# Designing a minibinder against galactosyldiacylglycerol synthase

A tyrosine on a strand, with acidic side chains for company, marks the binding site on our target, galactosyldiacylglycerol synthase from Xanthomonadales. All structures and binding effects described here are computed, and none has been measured.

The target, possibly a single domain of the enzyme: MSIRLTEKDTGRTLGTISQEDFQLLVGHMEEESSTDQDYYVEHTAIDALEALGASAGFVTLLRNAVGESEGIDVVWAEA

The starting minibinder, 77 residues long: NNFFALLNQNQQQGGGGSEEQRRERRRRIRRMIRTLATQLRALIRLLKKTKSPLARRVIERVIEKIEERIRELQRMQ

In silico complex, binder last:
């Protein structure tokens, strides 16, 4: 049960994360809209993930991916 | 002038990118607000269970950051 995260604009694979880490990121929002596959990730959300106990690898992965930008769009798929 | 900026974008209707760009931006902001709100509720619950003074202080600081960020995002819609 793994989730692959990809940066939308580049197609770059960011990594594979656990279902638990993924649920912290999206916050139990199910597919209320069948068109919503994009998640905008920014530093404030990453700080929240860290405080909520997301894995250190996941937090680092996202911080590196956002870098100095305002945020990035990520998409997900079952791996 | 704002109206003419919008007309300029509609003048490029064949490109379609501005309409798609607006929809993507709205969905992105909405999802991010909902994610932050869910994280906020989870952090409040975690704070109730957290005994360490240092850990509590960290959680409280993140809660404050999230609240301010949500208001900022609401202005961007």
């Amino acid at each position: 049960m793994s989730i692959r995260l990809t940066e939308k604009d580049t197609g770059r694979t960011l990594g594979t994360i656990s279902q638990e880490d993924f649920q912290l990121l999206v916050g139990h929002m199910e597919e209320e809209s069948s068109t919503d596959q994009d998640y905008y990730v920014e530093h404030t959300a990453i700080d929240a993930l860290e405080a909520l106990g997301a894995s250190a690898g996941f937090v680092t992965l996202l911080r590196n991916a956002v870098g100095e930008s305002e945020g990035i769009d990520v998409v997900w798929a079952e791996a | 002038n704002n109206f003419f900026a919008l007309l300029n974008q509609n003048q490029q209707q064949g490109g379609g990118g501005s309409e798609e760009q607006r929809r993507e931006r709205r969905r992105r902001i909405r999802r991010m607000i909902r994610t932050l709100a869910t994280q906020l509720r989870a952090l409040i619950r975690l704070l109730k269970k957290t005994k360490s003074p240092l850990a509590r202080r960290v959680i409280e600081r993140v809660i404050e950051k999230i609240e301010e960020r949500i208001r900022e995002l609401q202005r961007m819609q």

The binder presents its second and third helices to the site. Its Arg28 and Met32 rest on that tyrosine, target Tyr40, while its Arg28, Lys65 and Arg69 form salt bridges with target Asp73, Asp47 and Glu42, respectively. Each step edits the reference, meaning the best binder so far, and is judged against it.

Step 1. What does Gln39→Leu do in helix 2? Prediction: computed binding goes up. The glutamine hydrogen-bonds to the backbone of target Leu24 and lies against Ala48 and Leu52. Leucine gives up that bond and settles among target Ala45, Ala48 and Leu49, while binder Arg31 gains a salt bridge to target Asp38. These nonpolar surroundings appear to reward a hydrocarbon side chain more than a hydrogen bond. Leu39 enters the reference.

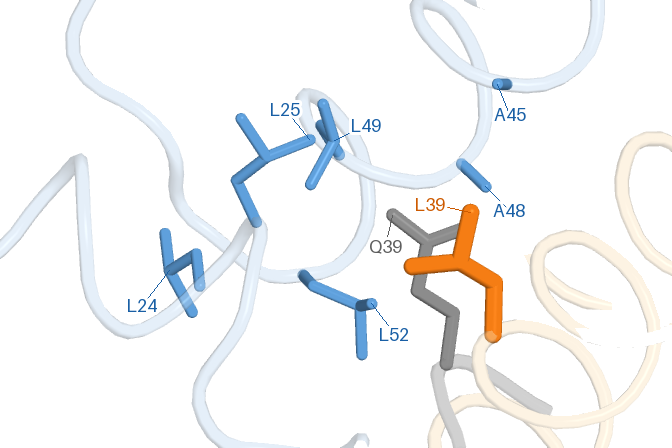
Gln39→Leu near target Leu24, Ala45, Ala48, Leu49 and Leu52, with the old side chain gray, the new one orange and target residues blue. These views use one predicted model apiece and draw its polar contacts as dashes; some don't hold up in repeat predictions, and the text doesn't count them.

Step 2. How does Arg27→Met, earlier in the same helix, fare? Prediction: it ranks about the same. Neither side chain keeps a lasting contact with the target, so removing the charge probably costs the interface nothing. The reference keeps Arg27.

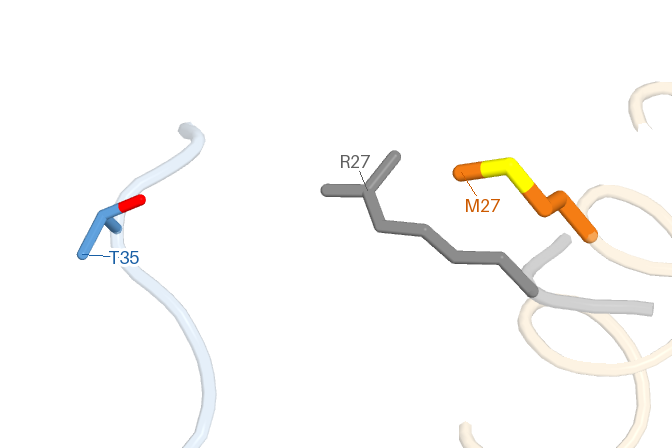
Arg27→Met, shown with target Thr35.

Step 3. What if Leu43→Arg in helix 2 comes with Arg69→Tyr in helix 3? Prediction: the pair is severely damaging and is dropped. In the reference, Leu43 sits against target Ala48 and Leu52, and Arg69 leans on target Thr44 while pairing with Glu42. The variant cannot be placed reliably, so its contacts are unknown. A charge on a nonpolar patch or a lost salt bridge could each be responsible.

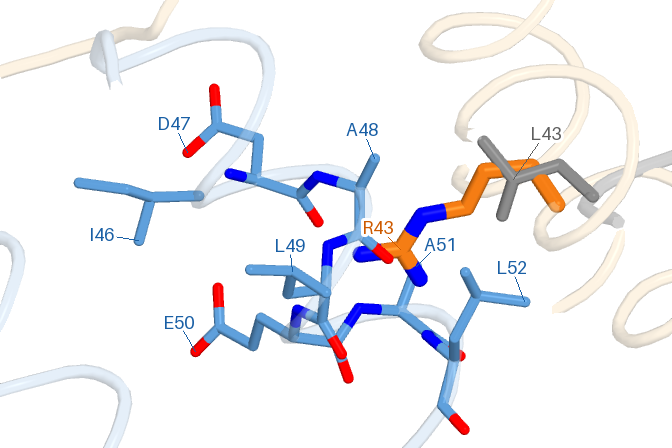
Leu43→Arg near target Ala48, Ala51 and Leu52, with the variant laid onto the reference pose.

Step 4. Do Thr38→Met and Arg45→Leu, both in helix 2, shift the ranking? Prediction: it hardly moves, and neither edit is kept. Thr38 rests on target His28 and Met29, whereas methionine only grazes Val26, Gly27 and Met29. Binder Arg45 hydrogen-bonds to target His28, and leucine finds no stable partner. A new salt bridge from binder Arg34 to target Glu32 may offset these losses.

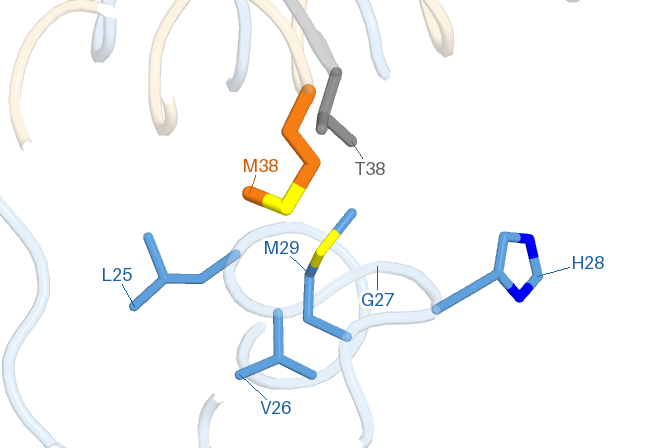
Thr38→Met beside target Val26, Gly27, His28 and Met29.

Step 5. What follows from Arg31→Met in helix 2? Prediction: the edit is tolerated, with no gain. The arginine's salt bridge to target Asp38 gives way to faint contact with Asp38 and Tyr40. That bridge seems dispensable here, perhaps because water competes well for charges on a protein surface. Arg31 stays.

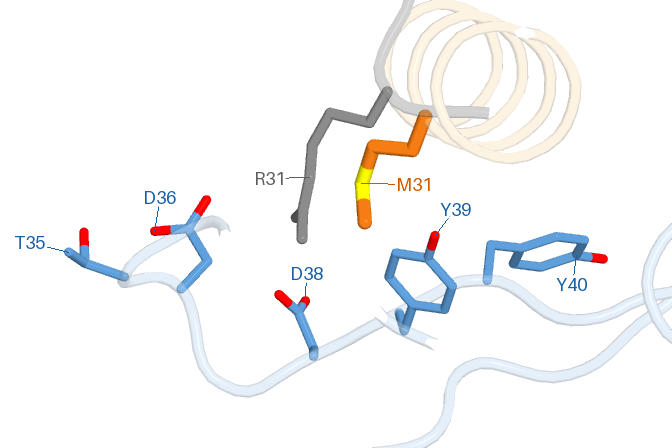
Arg31→Met near target Asp36, Asp38, Tyr39 and Tyr40.

Step 6. Where does a design with both Leu43→Tyr and Arg69→Tyr rank? Prediction: far lower, so the reference stands. Again no trustworthy pose emerges. Tyrosine may be too bulky for the leucine's place against target Ala48 and Leu52, and it cannot replace the arginine's charge opposite target Glu42. Since step 3 shares Arg69→Tyr, that edit could explain both results, but neither position is tested alone.

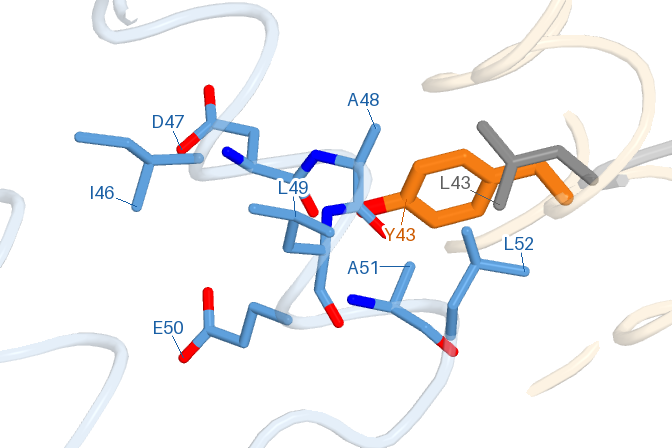
Leu43→Tyr near target Ala48, Ala51 and Leu52, with the variant overlaid on the reference pose.

Step 7. Does Ile44→Leu in helix 2 make a difference? Prediction: computed binding holds level. The edit moves a branch along the side chain while preserving size and nonpolar character, and neither isomer engages the target steadily. Ile44 remains.

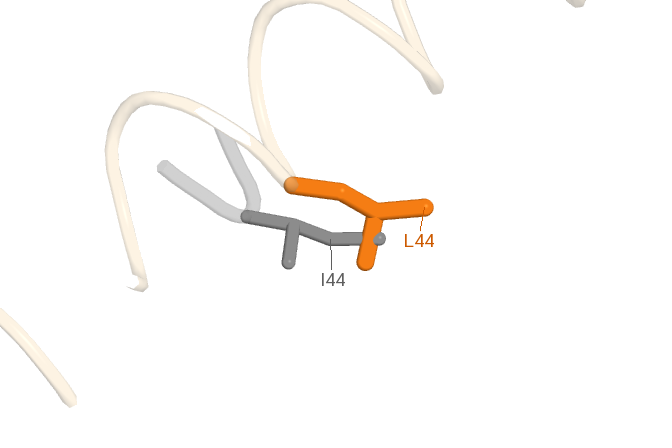
Ile44→Leu, with no target residue close enough to draw.

Step 8. And the opposite exchange, Leu73→Ile, in helix 3? Prediction: the rank is essentially unchanged. Both side chains merely brush target Glu42. Elsewhere, binder Arg34 and Thr38 pick up contacts with target Glu32, while binder Arg31 approaches the like charge of target Lys8. These shifts may cancel or simply be small, and the edit is left behind.

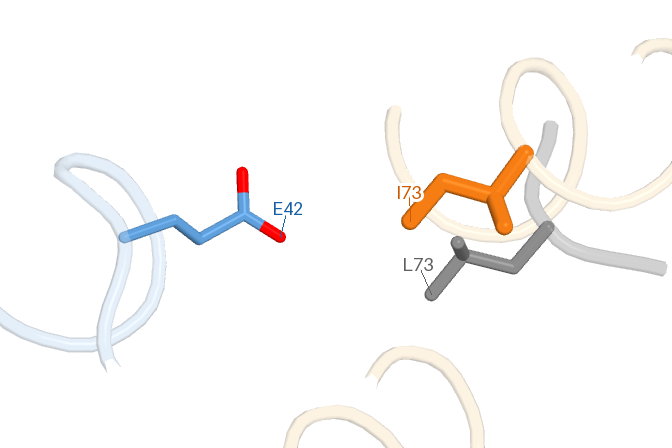
Leu73→Ile beside target Glu42.

Step 9. What happens with Leu39→Phe in helix 2? Prediction: binding is stronger in the model. Leucine reaches target Ala45, Ala48 and Leu49; phenylalanine holds on to these and extends to His28, Met29 and Leu52. The broad, flat ring plausibly fills a hydrophobic pocket that leucine only partly occupies, shielding more nonpolar surface from water. Although binder Ala42 loses touch with target His28, Phe39 is carried forward.

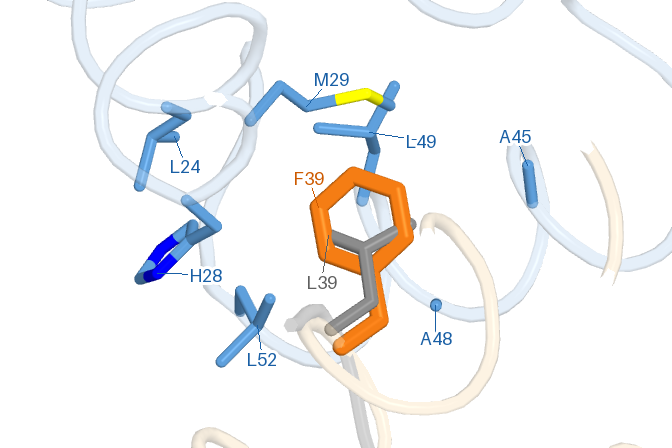
Leu39→Phe among target His28, Met29, Ala45, Ala48, Leu49 and Leu52.

Step 10. How about Asn1→Arg, in the loop at the binder's amino terminus? Prediction: computed binding goes down, and Asn1 is retained. Neither residue has a steady partner on the target. Binder Phe39 does lose its contact with target Met29, but the contacts do not explain how a terminal edit would cause that.

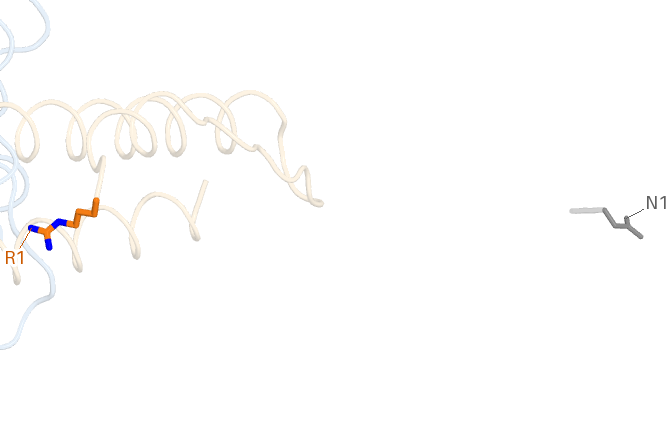
Asn1→Arg, with the old binder laid onto the new pose and no target residue in range.

Step 11. What comes of Gln12→Arg in helix 1 together with Arg25→Phe in helix 2? Prediction: the combination is advantageous. Neither position contacts the target consistently, before or after, but binder Arg34 gains a salt bridge to target Glu30. The effect may be indirect, through a small change in how the helices sit, and we cannot credit either edit alone. Both join the reference.

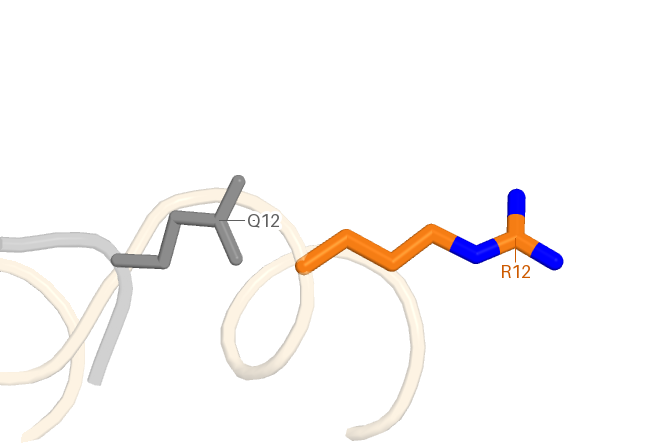
Gln12→Arg, with the old binder overlaid on the new pose and no target residue near enough to show.

Step 12. What is the effect of Ile66→Ala in helix 3? Prediction: the design ranks far lower. Isoleucine only skims target Thr44 and Ala48, and alanine still skims Thr44, so the direct loss looks too small to account for this. However, binder Arg28 and Arg31 both lose their salt bridges to target Glu32, with Arg31 turning to target Asp38. Isoleucine's bulk may brace the helices in their binding arrangement, and the reference keeps it.

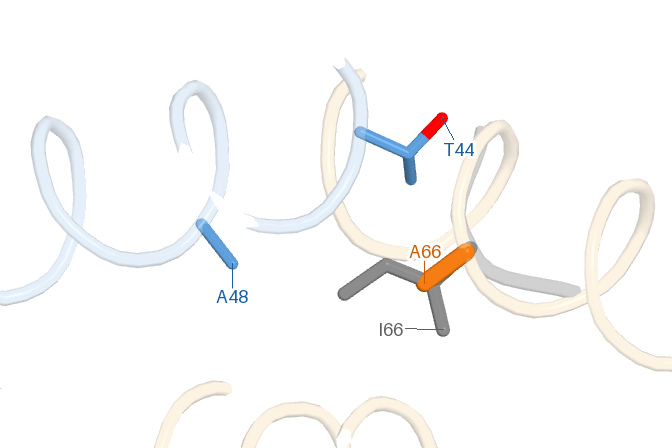
Ile66→Ala beside target Thr44 and Ala48.

Step 13. Does Ala5→Asn in helix 1 alter the picture? Prediction: computed binding stays much as it is. Asparagine generally suits a helix less well than alanine, but neither makes a persistent target contact here, and no penalty shows. The edit is not adopted.

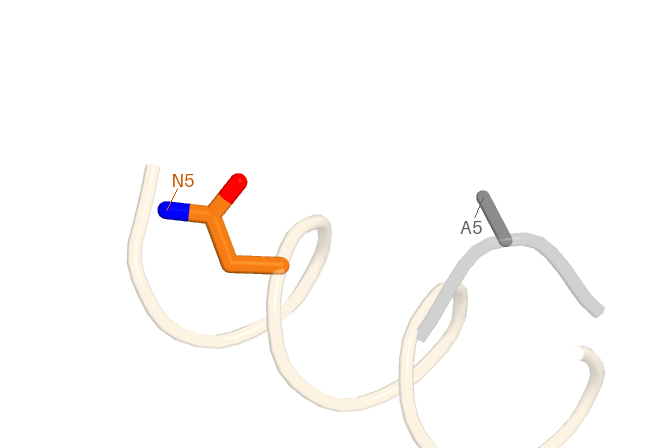
Ala5→Asn, with the old binder laid onto the new pose and no target residue nearby.

Step 14. What about Asn8→Leu, a turn further along? Prediction: it ranks alongside the reference. Leucine favors helices and adds nonpolar surface, yet, like the asparagine, it finds no regular partner on the target. Asn8 is kept.

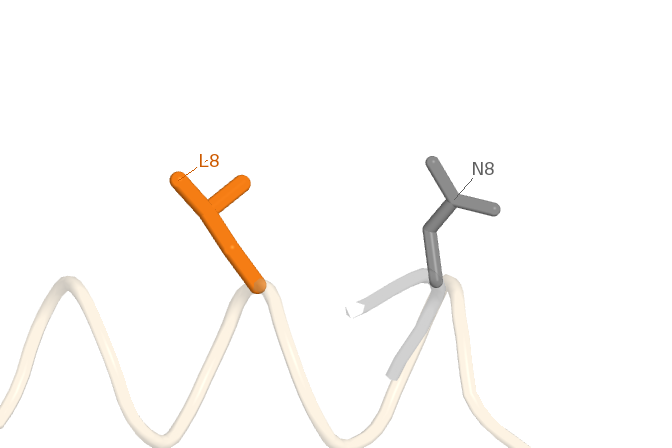
Asn8→Leu, with the old binder superposed on the new pose and no target residue within reach.

Step 15. How does the design respond to Phe39→Asn in helix 2? Prediction: computed binding goes down sharply. Of the pocket that the ring spans, asparagine reaches only target Ala48. Binder Arg34 also loses its salt bridge to target Glu30, and a new contact between binder Leu36 and target Ala45 does not compensate. A short polar amide probably leaves the pocket underfilled and is costly to bury. Phe39 stays.

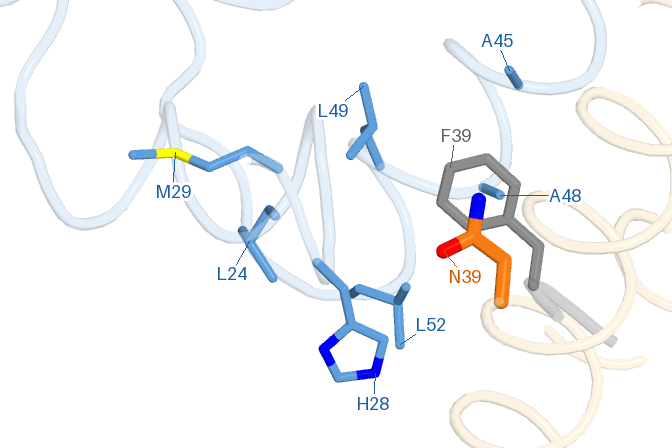
Phe39→Asn among target His28, Met29, Ala45, Ala48, Leu49 and Leu52.

Step 16. What does Phe3→Tyr do in helix 1? Prediction: it is tolerated, leaving the rank about where it is. Phenylalanine has no steady target contact, whereas the new tyrosine lies against target Tyr40. An added contact evidently need not raise predicted affinity, and the reference retains Phe3.

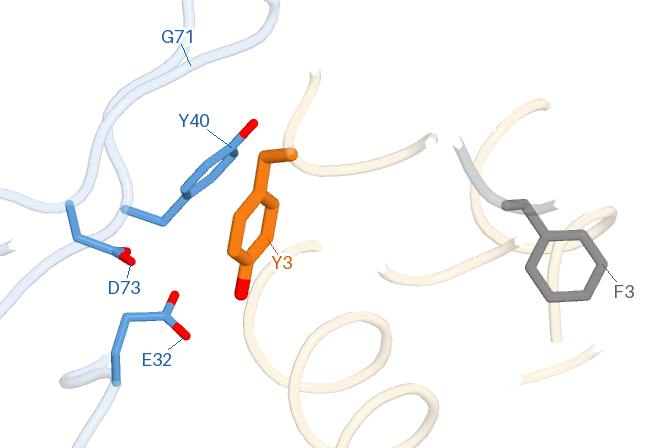
Phe3→Tyr near target Glu32, Tyr40, Gly71 and Asp73, with the old binder laid onto the new pose.

Step 17. What does Asn1→Arg do now that the reference carries Arg12 and Phe25? Prediction: there is no appreciable change, and the edit is set aside. The terminal residue again has no settled target contact in either form. The lower rank in step 10 may therefore depend on the surrounding sequence or reflect variation between predictions.

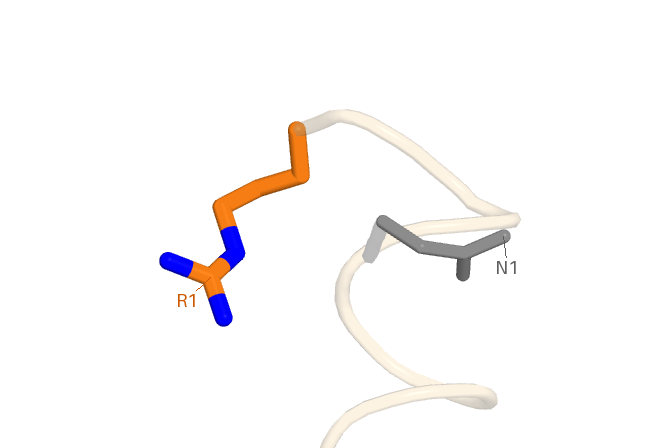
Asn1→Arg, with the old binder overlaid on the new pose and no target residue close enough to appear.

Step 18. Where does Phe39→Val in helix 2 leave the design? Prediction: modelled binding is much weaker, so the edit is discarded. Valine touches only target Ala48, abandoning the rest of the ring's pocket. Binder Arg28 and Arg31 lose their salt bridges to target Glu32, although binder Leu36 and Ile66 gain contacts with target Glu42 and Thr44. Since nonpolar valine and polar asparagine both fare badly, hydrophobicity alone seems insufficient: the side chain also needs reach.

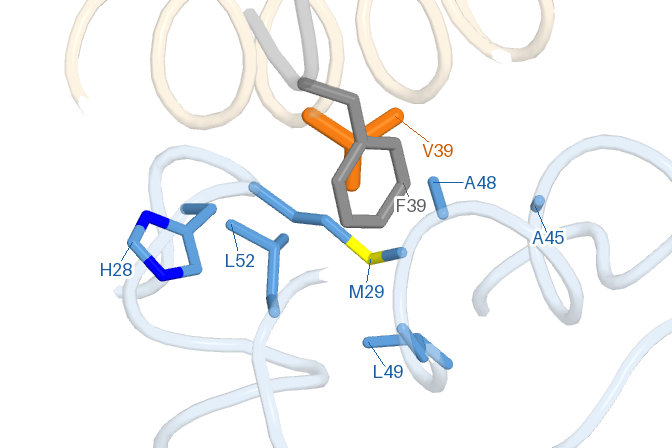
Phe39→Val among target His28, Met29, Ala45, Ala48, Leu49 and Leu52.

The best design overall is the reference from step 11, carrying Gln12→Arg, Arg25→Phe and Gln39→Phe, the last reached by way of leucine. It ranks far higher than the start, and its interface is predicted with confidence.

Its sequence: NNFFALLNQNQRQGGGGSEEQRREFRRRIRRMIRTLATFLRALIRLLKKTKSPLARRVIERVIEKIEERIRELQRMQ

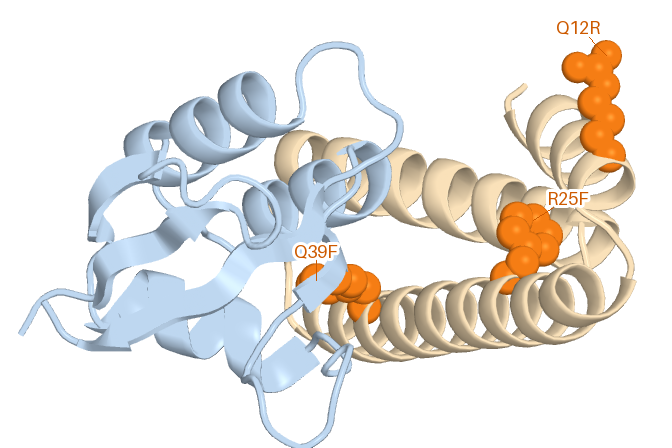
The final complex, with the target pale blue, the binder pale orange and the side chains that differ from the start as orange spheres.

So what does this target want from a binder? Most clearly, the predictions favor a large hydrophobic side chain at binder position 39, in the pocket lined by target His28, Met29, Ala45, Ala48, Leu49 and Leu52. Phenylalanine ranks above leucine, and leucine above glutamine. Binder Ala42, Leu43 and Val62 extend the nonpolar contact around target Ala48 and Leu52, while binder Met32 covers target Tyr40. Position 66 appears to need bulk such as isoleucine's, despite its light contact with the target.

Around this center, the favored design meets acidic residues with positive charges: binder Arg28 pairs with target Glu32 and Asp73, Arg31 with target Glu32, Arg34 with target Glu30, Lys65 with target Asp47, and Arg69 with target Glu42. Most of these are untested individually, and Arg31 is replaceable in an earlier reference. The predictions argue against short side chains at 39, alanine at 66, and replacing Leu43 with a charged or bulky residue while also removing Arg69. Edits away from the interface mostly leave computed binding unchanged, although Arg12 and Phe25 are favored as a pair.